# Antibody Fv design against UPF0235 protein BM485_17395

The target is the bacterial UPF0235 protein BM485_17395.

Target sequence: MSFMEAVSDRSVALALYIQPKSSKNTVCGLHGNELKIALTAPPVEGKANKAVIAYLAKLFGVTKSSVTIISGRQSRHKRCLVDGIGIEQAEKILEGRSQSDEGKK

Starting Fv, numbered sequentially along each chain: VH: QVELVQSGAEVKKPGESLKISCKGSGYTFPHYRYGWVRQAPGKGLEWMGEIDPEHGVTEYSPSFQGQVTISADKSISTAYLQWSSLKASDTAMYYCARTEGLRAFYLYWGQGTLVTVSS VL: DIALTQPASVSGSPGQSITISCTGTSSGDFVMILVSWYQQHPGKAPKLMIYEANKRASGVSNRFSGSKSGNTASLTISGLQAEDEADYYCSSDVKNLGIYVFGGGTKLTVL

All structures and binding changes here are computed by a structure prediction model, not measured.

## Trial 1

Light-chain N96E and G98M alter CDR-L3. Asn96 rests against target Thr68 and hydrogen-bonds to target Ile69 and Arg73, while Gly98 only grazes that region.

The variant scores below its parent, the starting design, and is dropped. Met98 covers target Ile69, Ile70, Ser71 and Arg73, but Glu96 keeps neither hydrogen bond. The added packing may not repay the lost polar contacts.

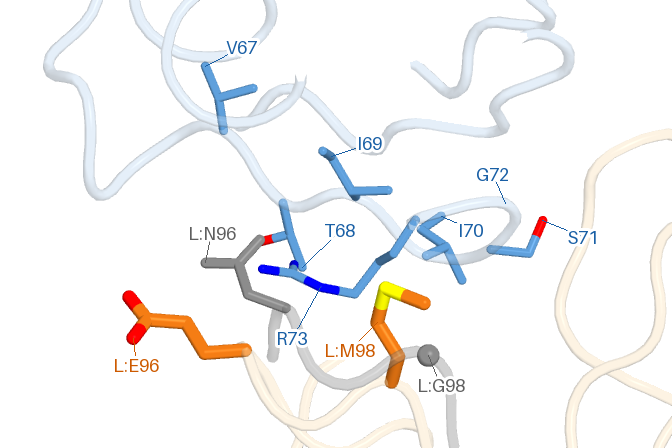
Light-chain N96E and G98M near target Thr68 to Arg73, with old side chains gray, new ones orange and target residues blue. In every panel, a dashed line is a polar contact in that particular model; a bond that most other predictions lack is treated as absent in the text.

## Trial 2

Heavy-chain E59Y and light-chain D93W turn two acids into aromatics. Glu59 touches target Ser71 and hydrogen-bonds to the target's Gly72 backbone; Asp93 skims target Ile70.

Predicted binding is far worse, so the parent stays. The model cannot place the variant reliably, perhaps because one or both rings crowd the interface.

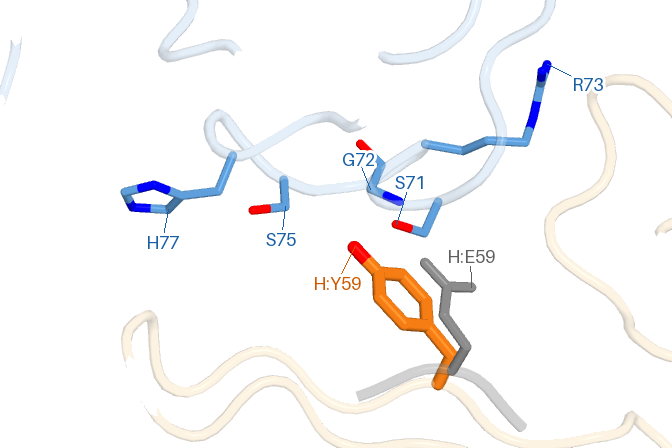
Heavy-chain E59Y near target Ser71, Gly72 and Arg73.

## Trial 3

The swaps are light-chain L34T and K55W. Leu34 lies against target Leu81, and Lys55 hydrogen-bonds to the backbone of target Val7.

This pair scores far below the parent and is discarded. With no dependable structure, lost hydrophobic packing and a lost hydrogen bond are only candidate causes.

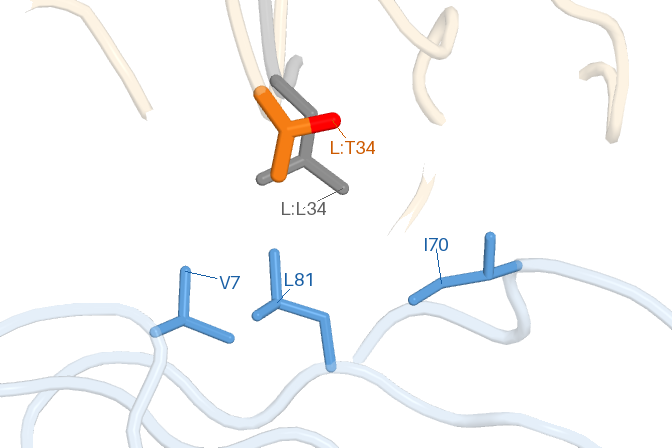
Light-chain L34T near target Val7, Ile70 and Leu81.

## Trial 4

Heavy-chain V57L and E59S change CDR-H2, where Val57 meets target Ser75 and His77, and Glu59 meets target Ser71 and Gly72.

The variant is predicted to bind far more weakly, and neither swap is kept. Its placement is uncertain. Leucine may be too bulky here, or serine too short to reach the target backbone.

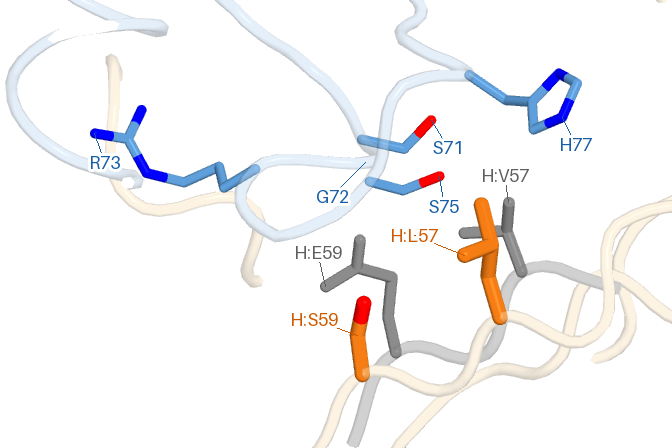
Heavy-chain V57L and E59S near target Ser71, Gly72, Ser75 and His77.

## Trial 5

Heavy-chain E50W and A104M accompany light-chain G98Y. Glu50 forms a salt bridge with target Arg79; Ala104 and Gly98 both brush target Ile70.

The result scores far below the parent, which stands. No reliable binding mode emerges. Tryptophan cannot form the salt bridge, and three larger side chains may overfill the site.

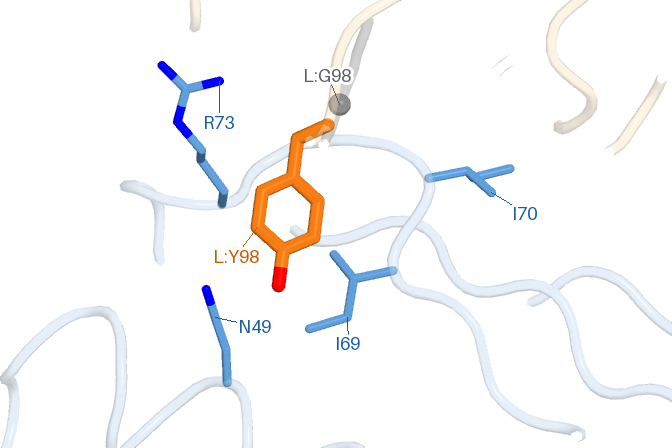
Light-chain G98Y near target Ile69, Ile70 and Arg73.

## Trial 6

Heavy-chain E59N joins light-chain N96Y and G98Y. Glu59 and Asn96 supply hydrogen bonds along the target's Ile69 to Arg73 stretch, which Gly98 hardly reaches.

Binding is predicted to be far worse, and the swaps are dropped. The model settles on no clear arrangement, so crowding by the tyrosines is only a guess.

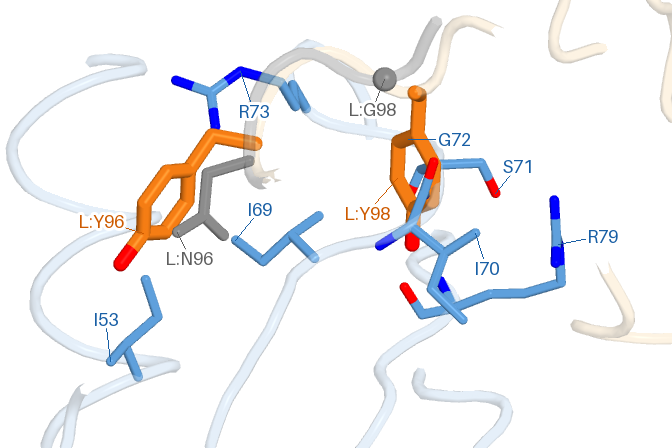
Light-chain N96Y and G98Y, laid onto the parent's pose, near target Ile69 to Arg73.

## Trial 7

Heavy-chain H55N and L102N and light-chain I33Q introduce three amides. His55 touches target Glu34 and His77, Leu102 nestles among target Met4, Glu5, Ala13, Leu14 and Ala15, and Ile33 meets target Thr68.

The variant scores far below the parent and is set aside. Its contacts cannot be assigned, though polar Asn102 plausibly suits that largely nonpolar patch poorly.

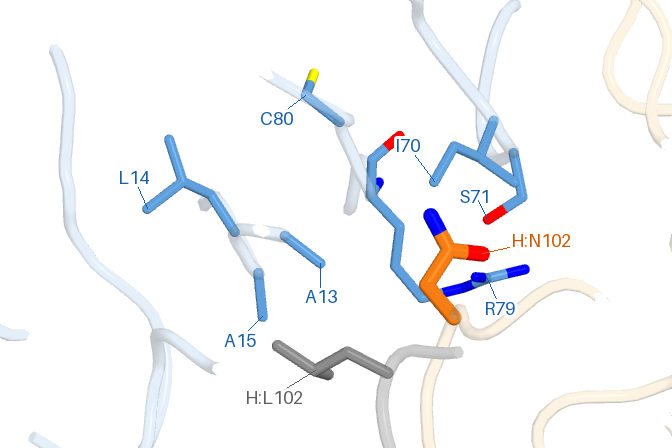
Heavy-chain L102N, laid onto the parent's pose, near target Ala13, Leu14, Ala15 and Arg79.

## Trial 8

Heavy-chain Y34F is paired with light-chain G98S. Tyr34 has no consistent target contact, and Gly98 lightly touches target Ile69, Ile70 and Arg73.

This variant is predicted to bind far more tightly and becomes the parent. Ser98 settles against target Arg73, while Phe34 still makes no lasting contact. Elsewhere, heavy-chain His31 gains hydrogen bonds to the target backbone at Ser2 and Asn33, and heavy-chain Arg103 releases target Glu5 and Ala6. Serine may fill a small gap, or Phe34 may reposition CDR-H1; their effects cannot be separated.

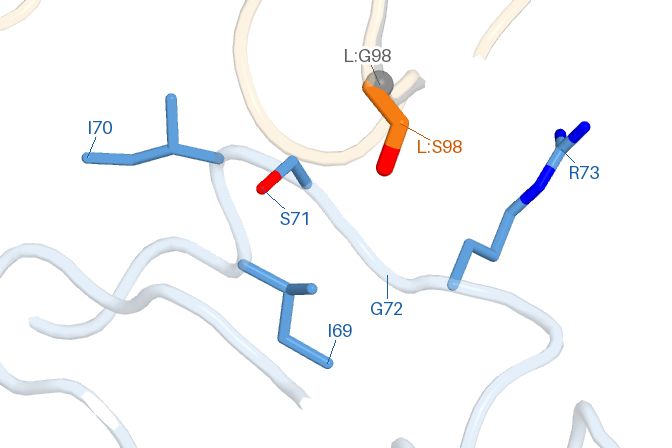
Light-chain G98S near target Ile69 to Arg73.

## Trial 9

Heavy-chain V57N and light-chain S98D replace the valine against target Ser75 and His77 and the serine against target Arg73.

The pair scores far below the new parent and is not kept. Asn57 hydrogen-bonds to target Ser75, and Asp98 to the target backbone at Gly72 and Arg73. However, the valine's packing and the heavy-chain His31 contacts disappear. The new bonds may not offset those losses and the cost of partly burying a charge.

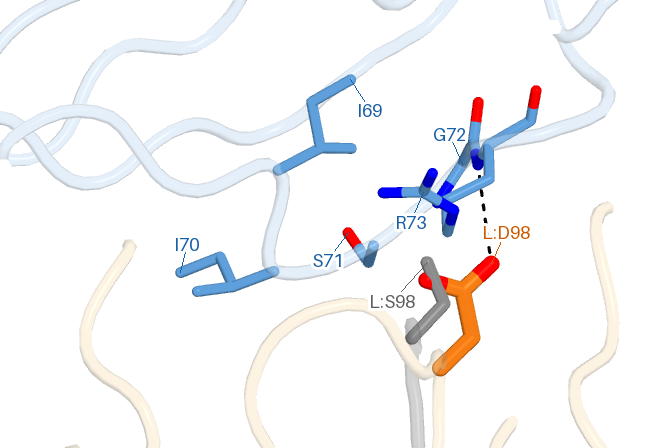
Light-chain S98D near target Ser71, Gly72 and Arg73.

## Trial 10

Heavy-chain V57I and L102I keep both positions aliphatic. Val57 touches target Ser75 and His77. Leu102 covers the patch around target Ala13, and its backbone hydrogen-bonds to target Glu5 and Arg79.

Predicted binding is far weaker, leaving the parent in place. Both isoleucines retain the packing, but target Arg79 loses its bond to the position 102 backbone and trades heavy-chain Glu50 for Asp52 as its salt-bridge partner. Isoleucine's branching near the backbone may shift CDR-H3.

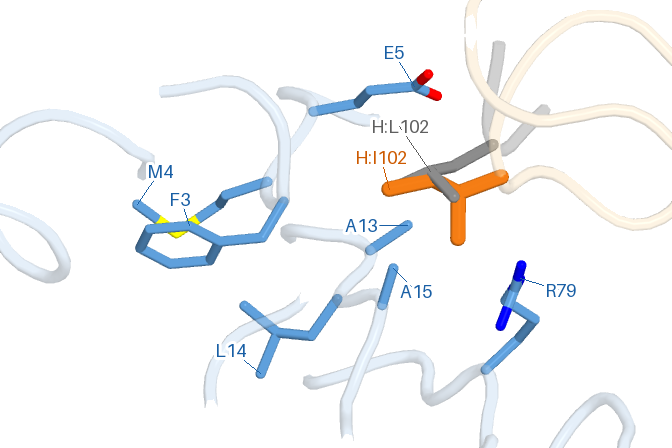
Heavy-chain L102I near target Glu5, Ala13, Leu14, Ala15 and Arg79.

## Trial 11

Heavy-chain F29S and R33Y come with light-chain D93L. Phe29 has no regular target contact, Arg33 lies against the like-charged target Arg79, and Asp93 against target Ile70.

The variant scores above the parent, and all three swaps carry forward. Tyr33 and Leu93 keep their predecessors' partners, Ser29 grazes target Glu5, and heavy-chain Pro30 reaches target Asn33. Relief of charge repulsion and a hydrophobic partner for target Ile70 are both plausible contributors.

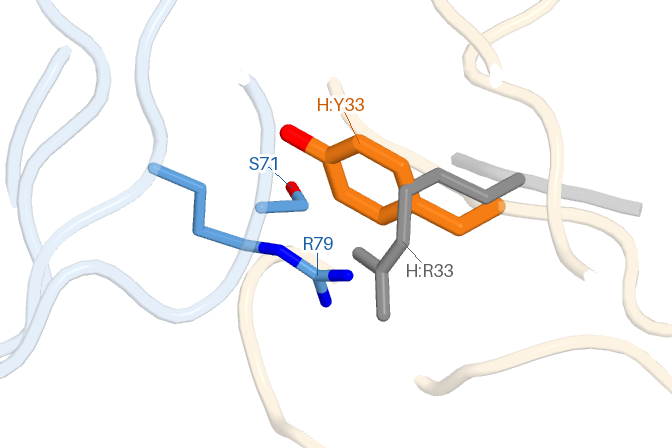
Heavy-chain R33Y near target Ser71 and Arg79.

## Trial 12

The swaps are heavy-chain Y33R and R103K and light-chain L93Q. Tyr33 contacts target Arg79, Arg103 contacts target Val7 and Arg79, and Leu93 contacts target Ile70.

The combination is predicted to bind worse and is dropped. Lys103 forms a salt bridge with target Glu5, but Arg33 and Gln93 scarcely reach the target. Target Arg79 loses its bonds to heavy-chain Glu50 and Leu102, possibly disturbed by the restored positive charge.

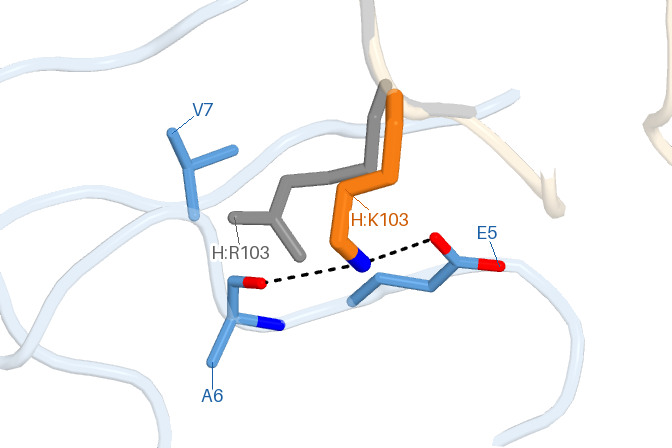
Heavy-chain R103K near target Glu5, Ala6 and Val7.

## Trial 13

Heavy-chain E50D and T99S and light-chain K95G all trim side chains. Glu50 pairs with target Arg79, which Thr99 just brushes. Lys95 hydrogen-bonds to the target's Ser65 backbone and lies along target Thr68.

This variant scores below the parent, which is retained. Asp50 and Ser99 hold no steady contact, and Gly95 only skims the target. Aspartate is probably too short for the salt bridge, and losing the lysine may also matter.

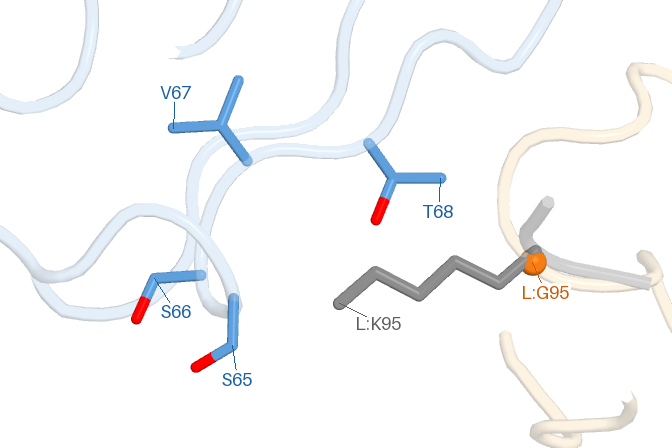
Light-chain K95G near target Ser65 to Thr68.

## Trial 14

Heavy-chain Y33F and L102F join light-chain S98A. Tyr33 and Leu102 both meet target Arg79, with Leu102 also covering target Ala13 to Ala15. Ser98 hydrogen-bonds to target Ile69 and Arg73.

The variant is predicted to bind far more weakly and is discarded. All three new residues touch the target, but Ala98 lacks serine's hydrogen bonds, and target Arg79 loses its bonds to heavy-chain Glu50 and the CDR-H3 backbone. The missing serine hydroxyl or the bulk of Phe102 could be responsible.

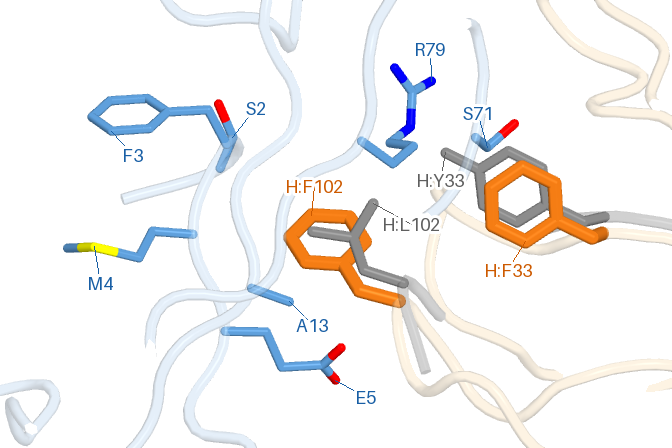
Heavy-chain Y33F and L102F near target Phe3, Met4, Glu5, Ala13, Ser71 and Arg79.

## Trial 15

Heavy-chain H31L and Y33R alter CDR-H1. His31 hydrogen-bonds to the target backbone at Ser2 and Asn33, and Tyr33 rests on target Arg79.

The pair scores below the parent and is not adopted. Leu31 touches target Ala15 and Asn33 without those bonds, and Arg33 makes only glancing contacts. Target Arg79 again leaves heavy-chain Glu50 for Asp52, consistent with repulsion from Arg33.

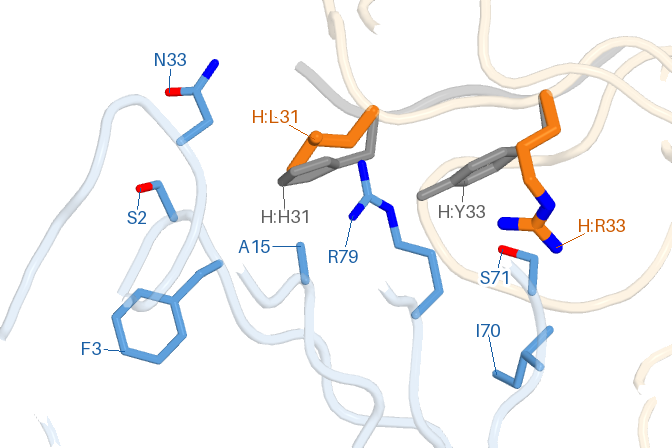
Heavy-chain H31L and Y33R near target Ser2, Ala15, Asn33 and Arg79.

## The final design and what the predictions favor

The best design comes from trial 11 and is predicted to bind far better than the start, with a confidently modelled interface. It carries heavy-chain F29S, R33Y and Y34F and light-chain D93L and G98S.

Final sequence: VH: QVELVQSGAEVKKPGESLKISCKGSGYTSPHYYFGWVRQAPGKGLEWMGEIDPEHGVTEYSPSFQGQVTISADKSISTAYLQWSSLKASDTAMYYCARTEGLRAFYLYWGQGTLVTVSS VL: DIALTQPASVSGSPGQSITISCTGTSSGDFVMILVSWYQQHPGKAPKLMIYEANKRASGVSNRFSGSKSGNTASLTISGLQAEDEADYYCSSLVKNLSIYVFGGGTKLTVL

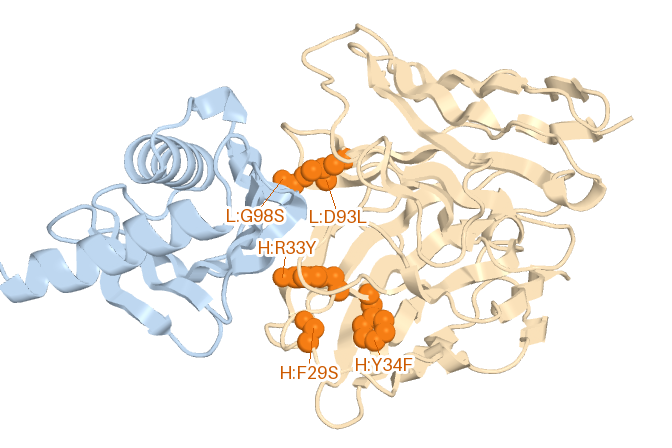
The final complex, with the target pale blue, the binder pale orange and side chains that differ from the start as orange spheres.

Every trial combines swaps, so preferences at single positions are inferences. Around target Arg79, the predictions favor a full-length glutamate at heavy-chain 50 and an uncharged tyrosine at heavy-chain 33. They favor leucine at heavy-chain 102, covering target Ala13 to Ala15 while its backbone bonds to that same arginine.

Along target Ser65 to Arg73, they favor hydrophobic light-chain Leu93, small polar light-chain Ser98, and the long hydrogen-bonding side chains of light-chain Lys95 and heavy-chain Glu59. Polar His31 and compact Val57 on the heavy chain extend the interface.

The predictions disfavor positive charge at heavy-chain 33, bulk at light-chain 98, and even conservative replacements at heavy-chain 50, 57 and 102. Extra contacts alone are not enough: every variant that loses the salt bridge between heavy-chain Glu50 and target Arg79 scores below its parent, even when heavy-chain Asp52 takes over.